Minibinder variants against a Tat pathway signal sequence domain protein

The starting design was a helical minibinder of 93 residues, lying mainly across the strands of its target, a Tat pathway signal sequence domain protein from Alphaproteobacteria. All structures and binding outcomes here were computed, and none was checked by experiment.

Target sequence: MRSAAANKASAVLSTLLSVLGAGIASAEDVPKTGGVSIELSSAEARGQNCLLSFVAENMHEVDINGAVYETVLFGKNGAVALITLLDFEELPAGRPRVRQFQFTDMACDQISRILFNGVQECVTQSGNKDACMNGLSLKSRLETEMIG

Starting binder sequence: DYKAALAVLAEFGLMSVEKAEELFDLFMAAYPNVDPDQQSEFEAKFKKFIEENKEEIKSRFGVEKNSRKATRLAYYFYKYLKEIQKAKEEAAQ

Structure prediction before any mutation:
């Protein structure tokens, strides 16, 4: 005997003020919201393999006790060359960490883009699984693009 | 307990611990000398094992070489191997 409340939609008159976009473009000089920042810092040839080095910094206010990302490496032809999980381990709040991963039988110059495709594990004390992706900032010092 | 790496597969609904252990044992029997030094080499050999036995692995475990499931299995099987080795080193003291 309780009925579901019906909500009316009101036509909101959007004035054209959307000046809007320019003033509030929310362009951020530096990320000021919390988030994980991951920068591809170097790629070093190791025989027939490539060692990628990332600098990760957790700008949330809480520690991340484990961060495992699903990543996709693309070749220069744009095709998927590899899908793998990269374990960034713990990312304490406000402290940068360097994480290195070696890729077998893959020349560094064949890796054109790295997609952070999703989160496999994100461990926090509170159970907030969104911490590893929410606000994620990806950068590269190399020609290799980082996307997510 | 060094089986914790396999328990994650069941928690994510990917494979029971018992099936994961069975698949891992088949892989190690086929590749007994897999080098645990490098995750990338372990994963490449595991994916090669799936391809070499693809009909059996697909029918018994539902795994294909170029799948997200295979990628997750490769990662957690590598962690499991490292935990087995750590347990062996601790027991040898």
């Amino acid at each position: 005997m309780r009925s579901a409340a019906a909500n009316k939609a009101s036509a909101v008159l959007s004035t054209l003020l959307s000046v809007l976009g320019a003033g509030i473009a929310s362009a951020e000089d530096v990320p000021k919201t919390g988030g994980v920042s991951i920068e591809l810092s170097s790629a070093e040839a190791r025989g027939q393999n490539c060692l990628l080095s990332f600098v990760a910094e957790n700008m949330h206010e809480v520690d991340i006790n484990g961060a495992v990302y699903e990543t996709v490496l693309f070749g220069k032809n744009g095709a998927v060359a590899l899908i793998t999980l990269l374990d960034f381990e713990e990312l304490p709040a406000g402290r940068p960490r360097v994480r290195q991963f070696q890729f077998t039988d893959m020349a560094c110059d064949q890796i054109s883009r790295i997609l952070f495709n999703g989160v496999q594990e994100c461990v926090t004390q509170s159970g907030n699984k969104d911490a590893c992706m929410n606000g994620l900032s990806l950068k590269s010092r190399l020609e290799t693009e980082m996307i997510g | 307990d060094y089986k914790a790496a396999l328990a994650v597969l069941a928690e994510f609904g990917l494979m029971s611990v018992e099936k994961a252990e069975e698949l891992f044992d088949l892989f190690m029997a086929a590749y007994p000398n897999v080098d645990p030094d490098q995750q990338s080499e372990f994963e490449a050999k595991f994916k090669k094992f799936i391809e070499e036995n693809k009909e059996e692995i697909k029918s018994r475990f539902g795994v294909e070489k170029n799948s997200r499931k295979a990628t997750r299995l490769a990662y957690y099987f590598y962690k499991y191997l490292k935990e087995i080795q750590k347990a062996k080193e601790e027991a040898a003291q």

From binder helix 4, Thr71 and Tyr75 covered a largely hydrophobic patch around target Val68, Ile83 and Leu85. Binder Arg68 and Lys79 formed salt bridges with target Glu70 and Asp87, respectively, while binder Arg72 and Tyr76 met the region of target Gln120 and Glu121. Helix 3 and the preceding loop made mostly polar contacts with target Ile83, Thr84 and Gln102 through Thr104. Helix 1 contributed Phe12, against target Glu121.

Each step edited the best binder so far, called the reference, and was compared with it.

1. For binding to the target, Thr71→Ile was predicted to be very harmful. Binder Thr71 had hydrogen-bonded to the backbone of target Ile83 while resting against Ile83, Thr84 and Leu85. The variant could not be placed reliably on the target. Isoleucine kept the branched shape but put an ethyl group in place of the hydroxyl, so the lost bond, the added bulk or both probably mattered. Thr71 was kept.

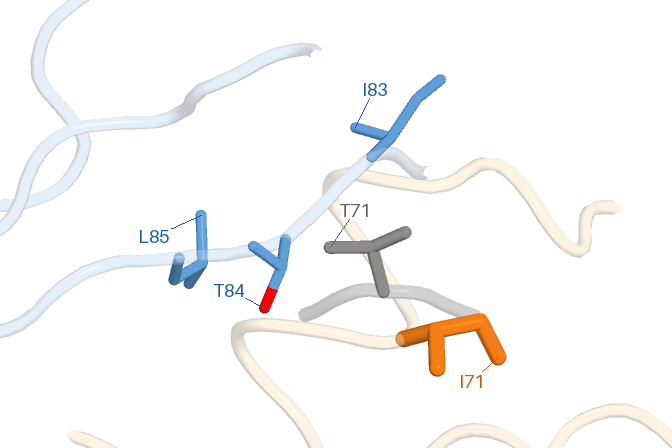
Thr71→Ile overlaid on the earlier pose, with the old side chain in gray, the new one in orange and target Ile83, Thr84 and Leu85 in blue. Only one of the repeated predictions is pictured each time, with dashes for its possible hydrogen bonds; the text goes by what most predictions agree on, which may be fewer bonds.

2. With Arg72→Lys, the binder was expected to bind much less avidly. Arg72, on helix 4, had lain against target Gln120 and hydrogen-bonded to it, whereas the lysine variant gave no dependable binding arrangement. Positive charge alone was apparently insufficient, perhaps because lysine lacks arginine's broad, flat hydrogen-bonding group. The edit was dropped.

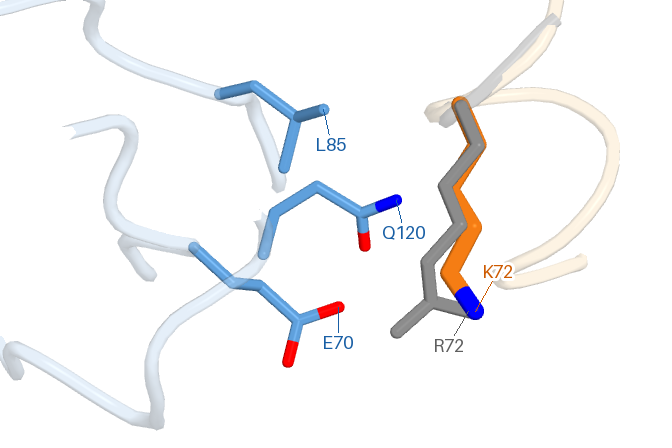
Arg72→Lys overlaid on the earlier pose, with target Glu70, Leu85 and Gln120.

3. In silico, the Tyr75→Ser variant's affinity declined sharply relative to the reference. Binder Tyr75 had covered target Val68, Leu85 and Asp87, with a hydrogen bond to Asp87. No trustworthy complex emerged with serine, which was probably too short to cover the hydrophobic patch or carry its hydroxyl as far. The starting design remained the reference.

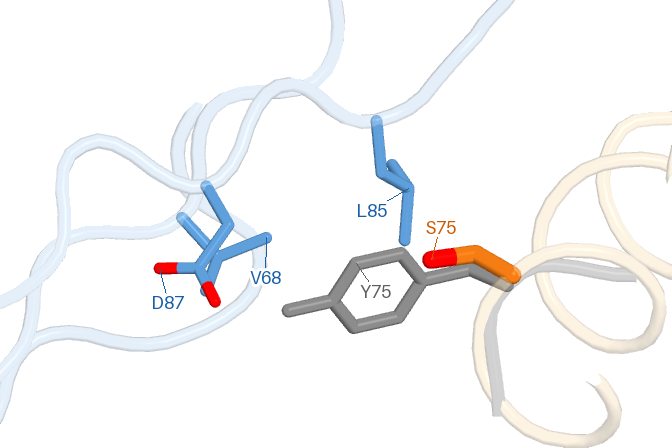
Tyr75→Ser overlaid on the earlier pose, with target Val68, Leu85 and Asp87.

4. Following Phe12→Met, predicted affinity for the target increased. On helix 1, the phenylalanine had leaned on target Glu121, and the methionine lay against Gln120 instead. Binder Arg72 gained packing with target Leu85, while binder Ser40 gained a hydrogen bond to the backbone of target Gln102 and lost its packing with Thr104. The flexible side chain may have let the other helices settle more favorably. Met12 was carried forward.

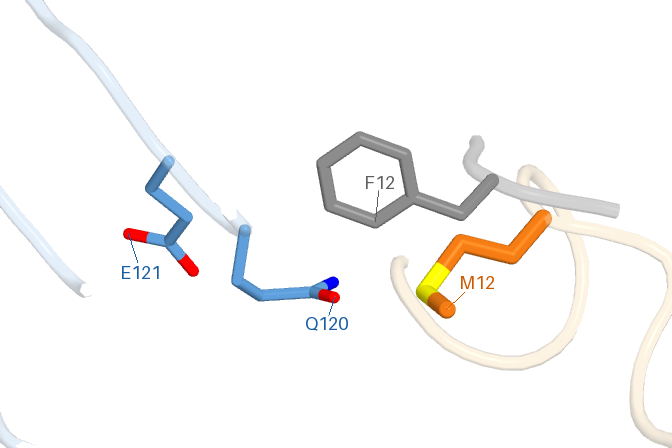
Phe12→Met beside target Gln120 and Glu121.

5. The Arg72→His edit was computed to be strongly destabilizing for binding. In the new reference, binder Arg72 had a salt bridge with target Glu70, a hydrogen bond to Gln120 and packing against Leu85 and Gln120. The variant sat differently, with His72 against target Val68, Leu85 and Asp87, the patch that binder Tyr75 had occupied. The short, mostly neutral ring seemed unable to support the original arrangement in this design, and Arg72 stayed.

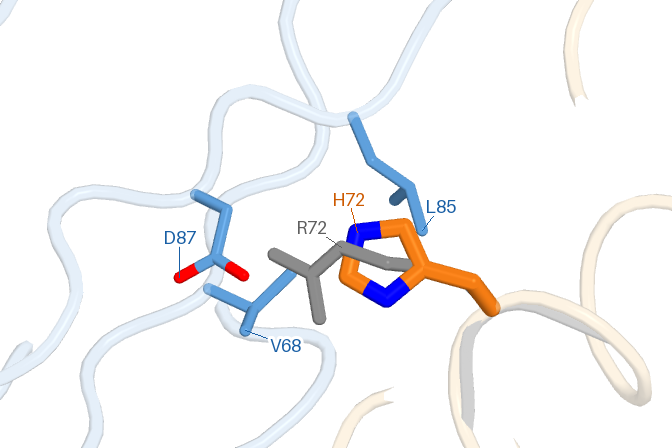
Arg72→His with the old binder overlaid on the new pose, beside target Val68, Leu85 and Asp87.

6. The predicted consequence of Tyr75→Thr was greatly weakened binding. The tyrosine had spanned target Val68, Leu85 and Asp87, and without it the binder's placement became uncertain. Threonine offered a methyl group beyond serine, but apparently still too little surface to stand in for an aromatic ring. The reference was unchanged.

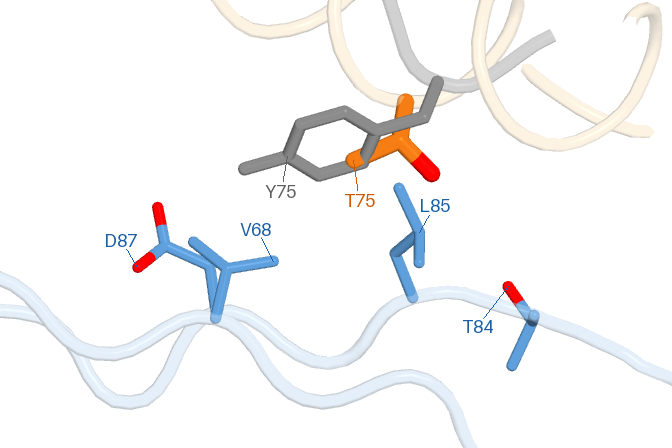
Tyr75→Thr beside target Val68, Thr84, Leu85 and Asp87.

7. For modelled binding, Lys79→Glu was harmful. Lys79, on helix 4, had formed a salt bridge with target Asp87, while the glutamate found no lasting partner. Binder Arg68 gained packing with target Glu70, and binder Arg72 lost its packing with target Leu85. Reversing the charge probably turned an attraction to the aspartate into a repulsion. Lys79 was retained.

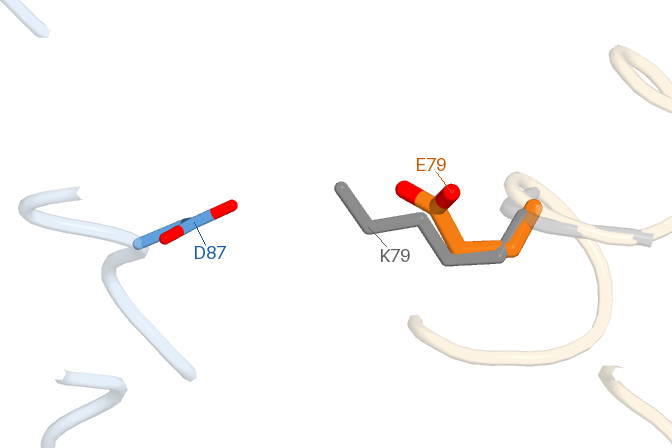
Lys79→Glu beside target Asp87.

8. With Glu41→Asn, the binder was predicted to bind more avidly. This helix 3 residue hydrogen-bonded to target Thr104 through its own backbone both before and after, so the contacts did not explain the gain. Removing a negative charge might have helped against a site bearing acidic residues. Asn41 joined Met12 in the reference.

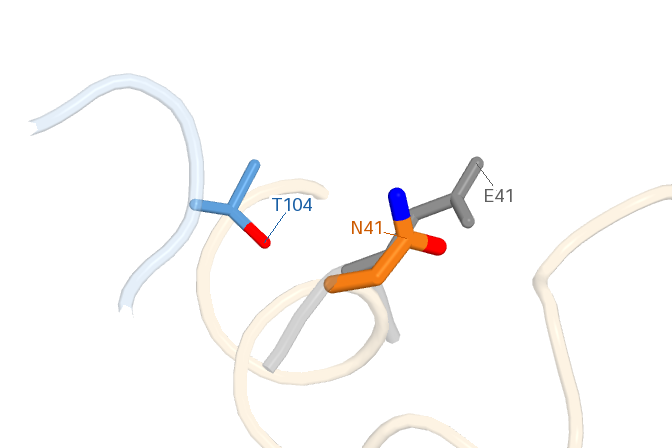
Glu41→Asn beside target Thr104.

9. The Arg72→Phe variant's computed affinity fell far below that of the reference. Phenylalanine lay against target Leu85 and Gln120 but could supply neither the arginine's salt bridge to Glu70 nor its hydrogen bond to Gln120. Farther away, binder Gln38 and Asn41 lost their hydrogen bonds to target Gln102 and Thr104, and binder Ser40 lost its packing with target Phe103. Nonpolar contact alone seemed inadequate at position 72, and the edit was discarded.

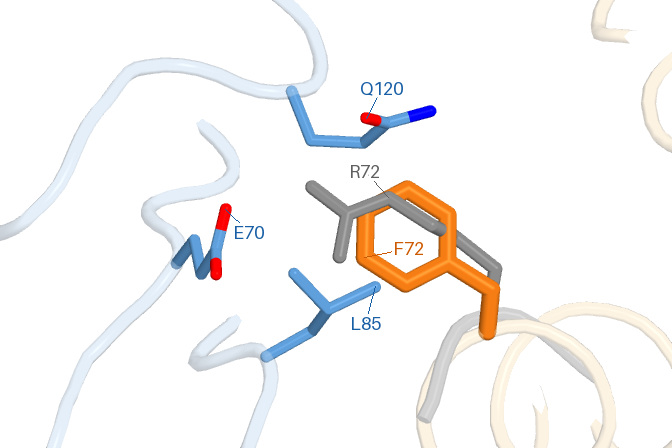
Arg72→Phe beside target Glu70, Leu85 and Gln120.

10. Following Tyr75→Ser, now made alongside Met12 and Asn41, predicted affinity decreased steeply. The tyrosine had still covered target Val68, Leu85 and Asp87 and hydrogen-bonded to the last. As in step 3, serine left no convincing bound arrangement, suggesting that the gains elsewhere could not make up for the missing ring. Tyr75 stayed.

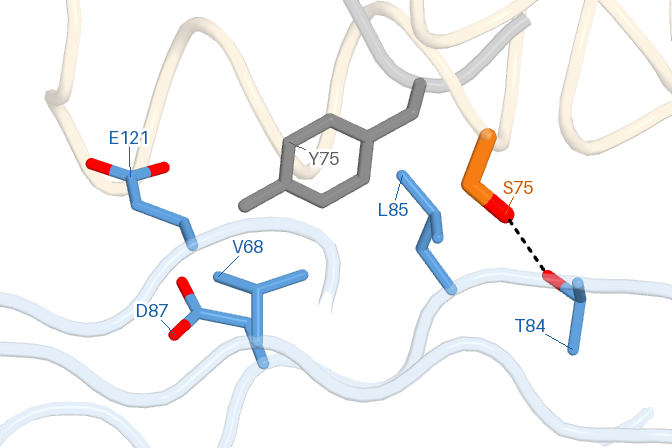
Tyr75→Ser beside target Val68, Thr84, Leu85, Asp87 and Glu121.

11. The Arg72→Gln edit was modelled as roughly neutral for binding. Glutamine kept the hydrogen bond to target Gln120 but gave up the salt bridge with Glu70 and the packing against Leu85. A positive charge therefore seemed dispensable here. Like arginine, glutamine carries a flat hydrogen-bonding group on a flexible chain, which may have set it apart from lysine, histidine and phenylalanine. With no clear gain, the reference kept Arg72.

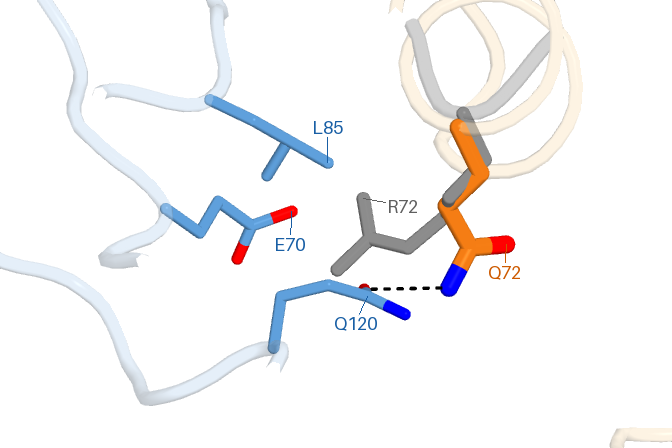
Arg72→Gln beside target Glu70, Leu85 and Gln120.

12. The computed consequence of Tyr76→Phe was weakened binding. Tyr76, on helix 4, had hydrogen-bonded to target Gln120 and Glu121 and rested against Gln120, which phenylalanine only grazed. Binder Gln39 also lost a hydrogen bond to the backbone of target Leu85, and binder Ser40 and Tyr75 lost packing with target Phe103 and Asp87, respectively. The hydroxyl probably tethered the ring to this polar part of the site. Tyr76 was kept.

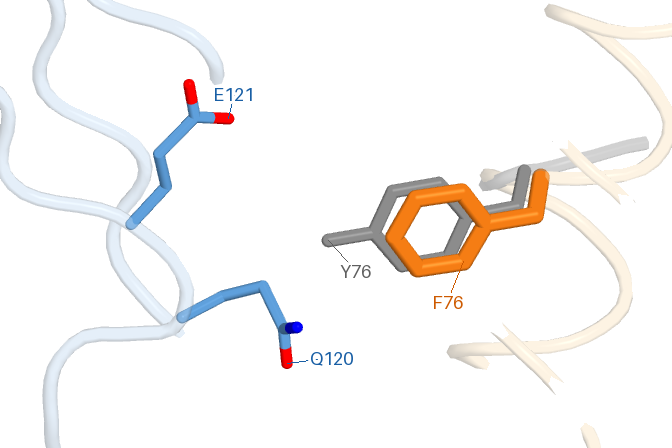
Tyr76→Phe beside target Gln120 and Glu121.

13. For binding to the target, Ser40→Thr was predicted to be harmful. Ser40, on helix 3, had hydrogen-bonded to the backbones of target Gln102 and Thr104 and to the Thr104 side chain, while touching Phe103. Threonine retained only the bond to Gln102. Its branch close to the backbone may have turned the hydroxyl out of position without reaching any new surface. The edit was not retained.

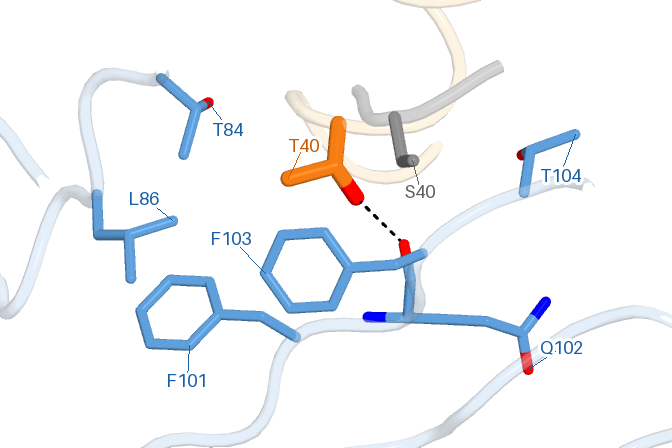
Ser40→Thr beside target Thr84, Leu86, Phe101, Gln102, Phe103 and Thr104.

14. With Ser40→Phe, the binder was expected to hold the target more avidly. The serine's hydrogen bonds were gone, but the ring nestled against target Thr84, Leu86, Phe101 and Phe103. Burying this largely hydrophobic surface probably outweighed the lost polar contacts, a trade that threonine seemed too small to make. Phe40 was carried forward with Met12 and Asn41.

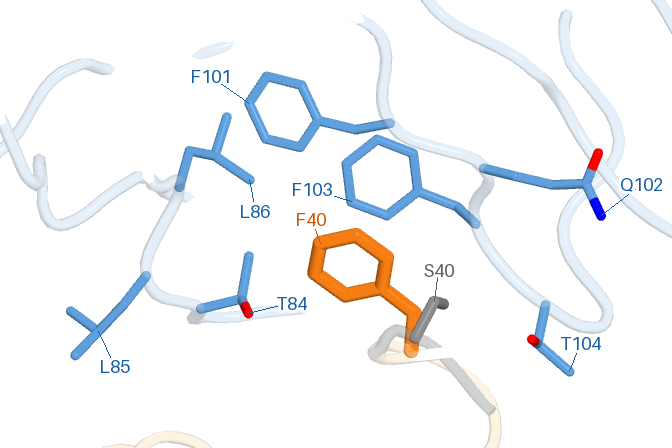
Ser40→Phe beside target Thr84 through Leu86 and Phe101 through Thr104.

15. In silico, the Lys47→Tyr variant's affinity declined relative to the reference. Lys47, on helix 3, had donated a hydrogen bond to the backbone of target Ile83, whereas tyrosine merely brushed Leu82 and Ile83. Binder Phe40 and Thr71 gained packing with target Gln102 and Ile83, respectively, and binder Arg72 lost it with target Leu85. These shifts apparently did not repay the loss of the lysine's bond. Lys47 stayed.

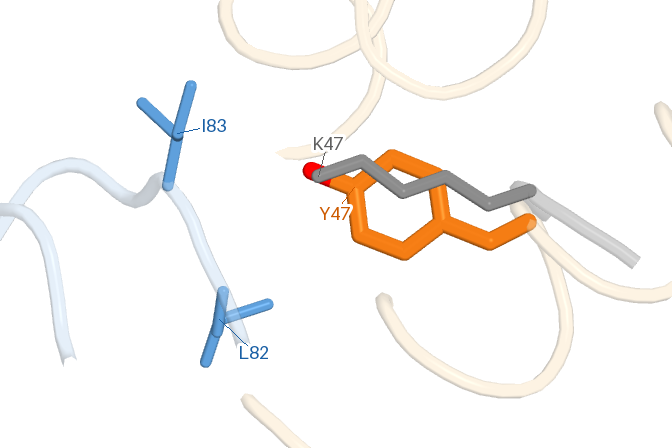
Lys47→Tyr beside target Leu82 and Ile83.

16. Following Ala7→Lys, predicted affinity was essentially maintained. Neither residue at this helix 1 position made persistent contact with the target, which probably explained why the added length and charge mattered so little. The reference kept Ala7.

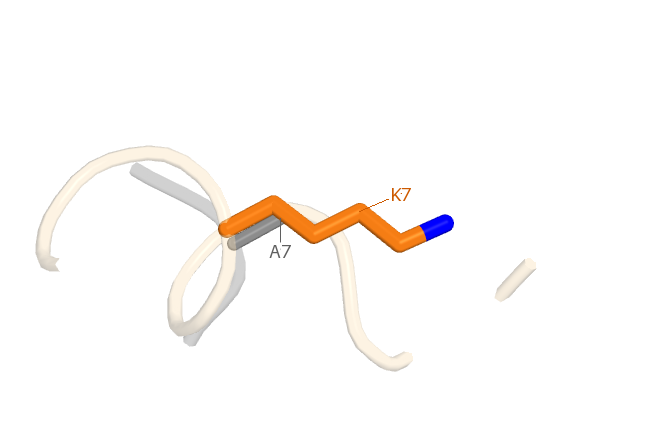
Ala7→Lys, with no target residue near enough to be drawn.

17. The Tyr75→Phe edit was computed to be about neutral for binding. Phenylalanine still covered target Val68, Leu85 and Asp87, losing only the hydrogen bond to Asp87. Taken with the serine and threonine variants, this suggested that the ring did most of the work at binder position 75, whereas neighboring position 76 also needed its hydroxyl. Tyr75 remained in the reference.

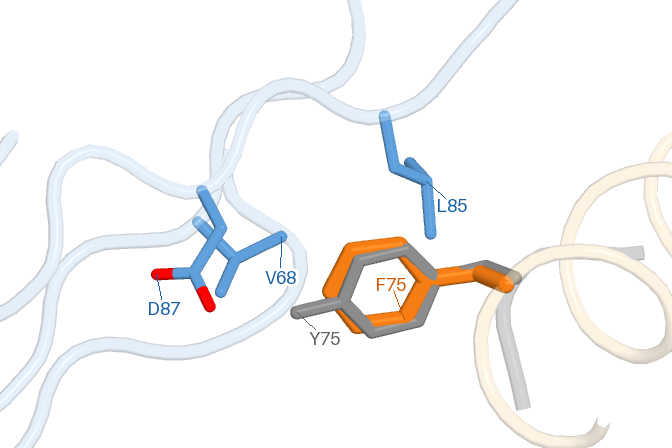
Tyr75→Phe beside target Val68, Leu85 and Asp87.

18. The predicted consequence of Arg72→His, this time with Phe40 and Asn41 present, was weakened binding. Histidine kept a hydrogen bond to target Gln120 but lost the salt bridge with Glu70 and the packing against Leu85 and Gln120. Binder Thr71 also lost contact with target Leu85. Since glutamine had been tolerated with the same hydrogen bond alone, the stiffer ring may have fitted less well. The penalty was milder than in step 5, possibly because helix 3 now anchored the binder better. Arg72 was retained.

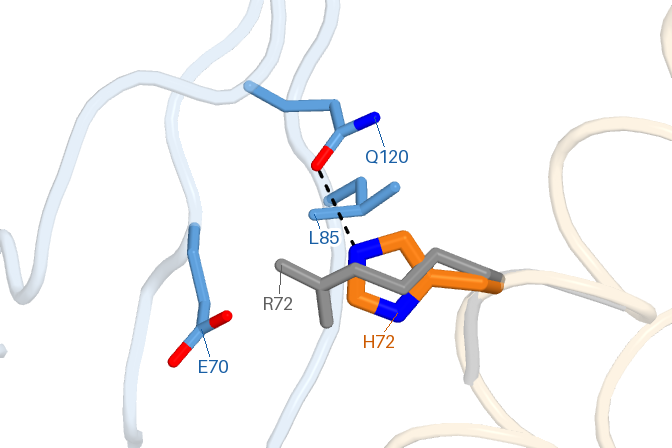
Arg72→His beside target Glu70, Leu85 and Gln120.

The best design overall was the reference from step 14, carrying Phe12→Met, Ser40→Phe and Glu41→Asn. It was predicted to bind far better than the starting design, and its interface was modelled with confidence.

Final binder sequence: DYKAALAVLAEMGLMSVEKAEELFDLFMAAYPNVDPDQQFNFEAKFKKFIEENKEEIKSRFGVEKNSRKATRLAYYFYKYLKEIQKAKEEAAQ

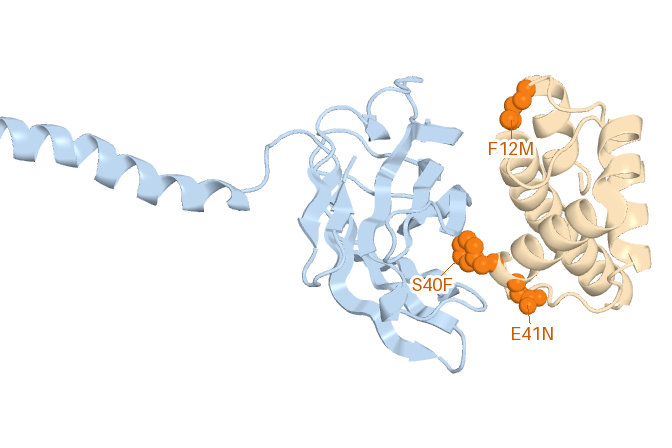
The whole final complex, with the target in pale blue, the binder in pale orange and the changed side chains Met12, Phe40 and Asn41 as orange spheres.

The predictions favored aromatic rings on the target's hydrophobic strand surfaces: phenylalanine at binder position 40 against target Leu86, Phe101 and Phe103, and tyrosine or phenylalanine at binder position 75 over target Val68 and Leu85. Around these they favored specific polar contacts, with binder Thr71 and Lys47 bonding to the backbone of target Ile83, binder Tyr76 bonding to target Gln120 and Glu121, and binder Lys79 pairing with target Asp87. Binder position 72 did best with arginine or glutamine reaching target Gln120. Met12 and Asn41 were also preferred in the binder, for less evident reasons.

The predictions disfavored small side chains at binder position 75, lysine or the tested rings at 72, and a negative charge at 79. They also went against threonine at 40, tyrosine at 47, isoleucine at 71 and phenylalanine at 76, all of which gave up hydrogen bonding with no sign of enough new packing in return.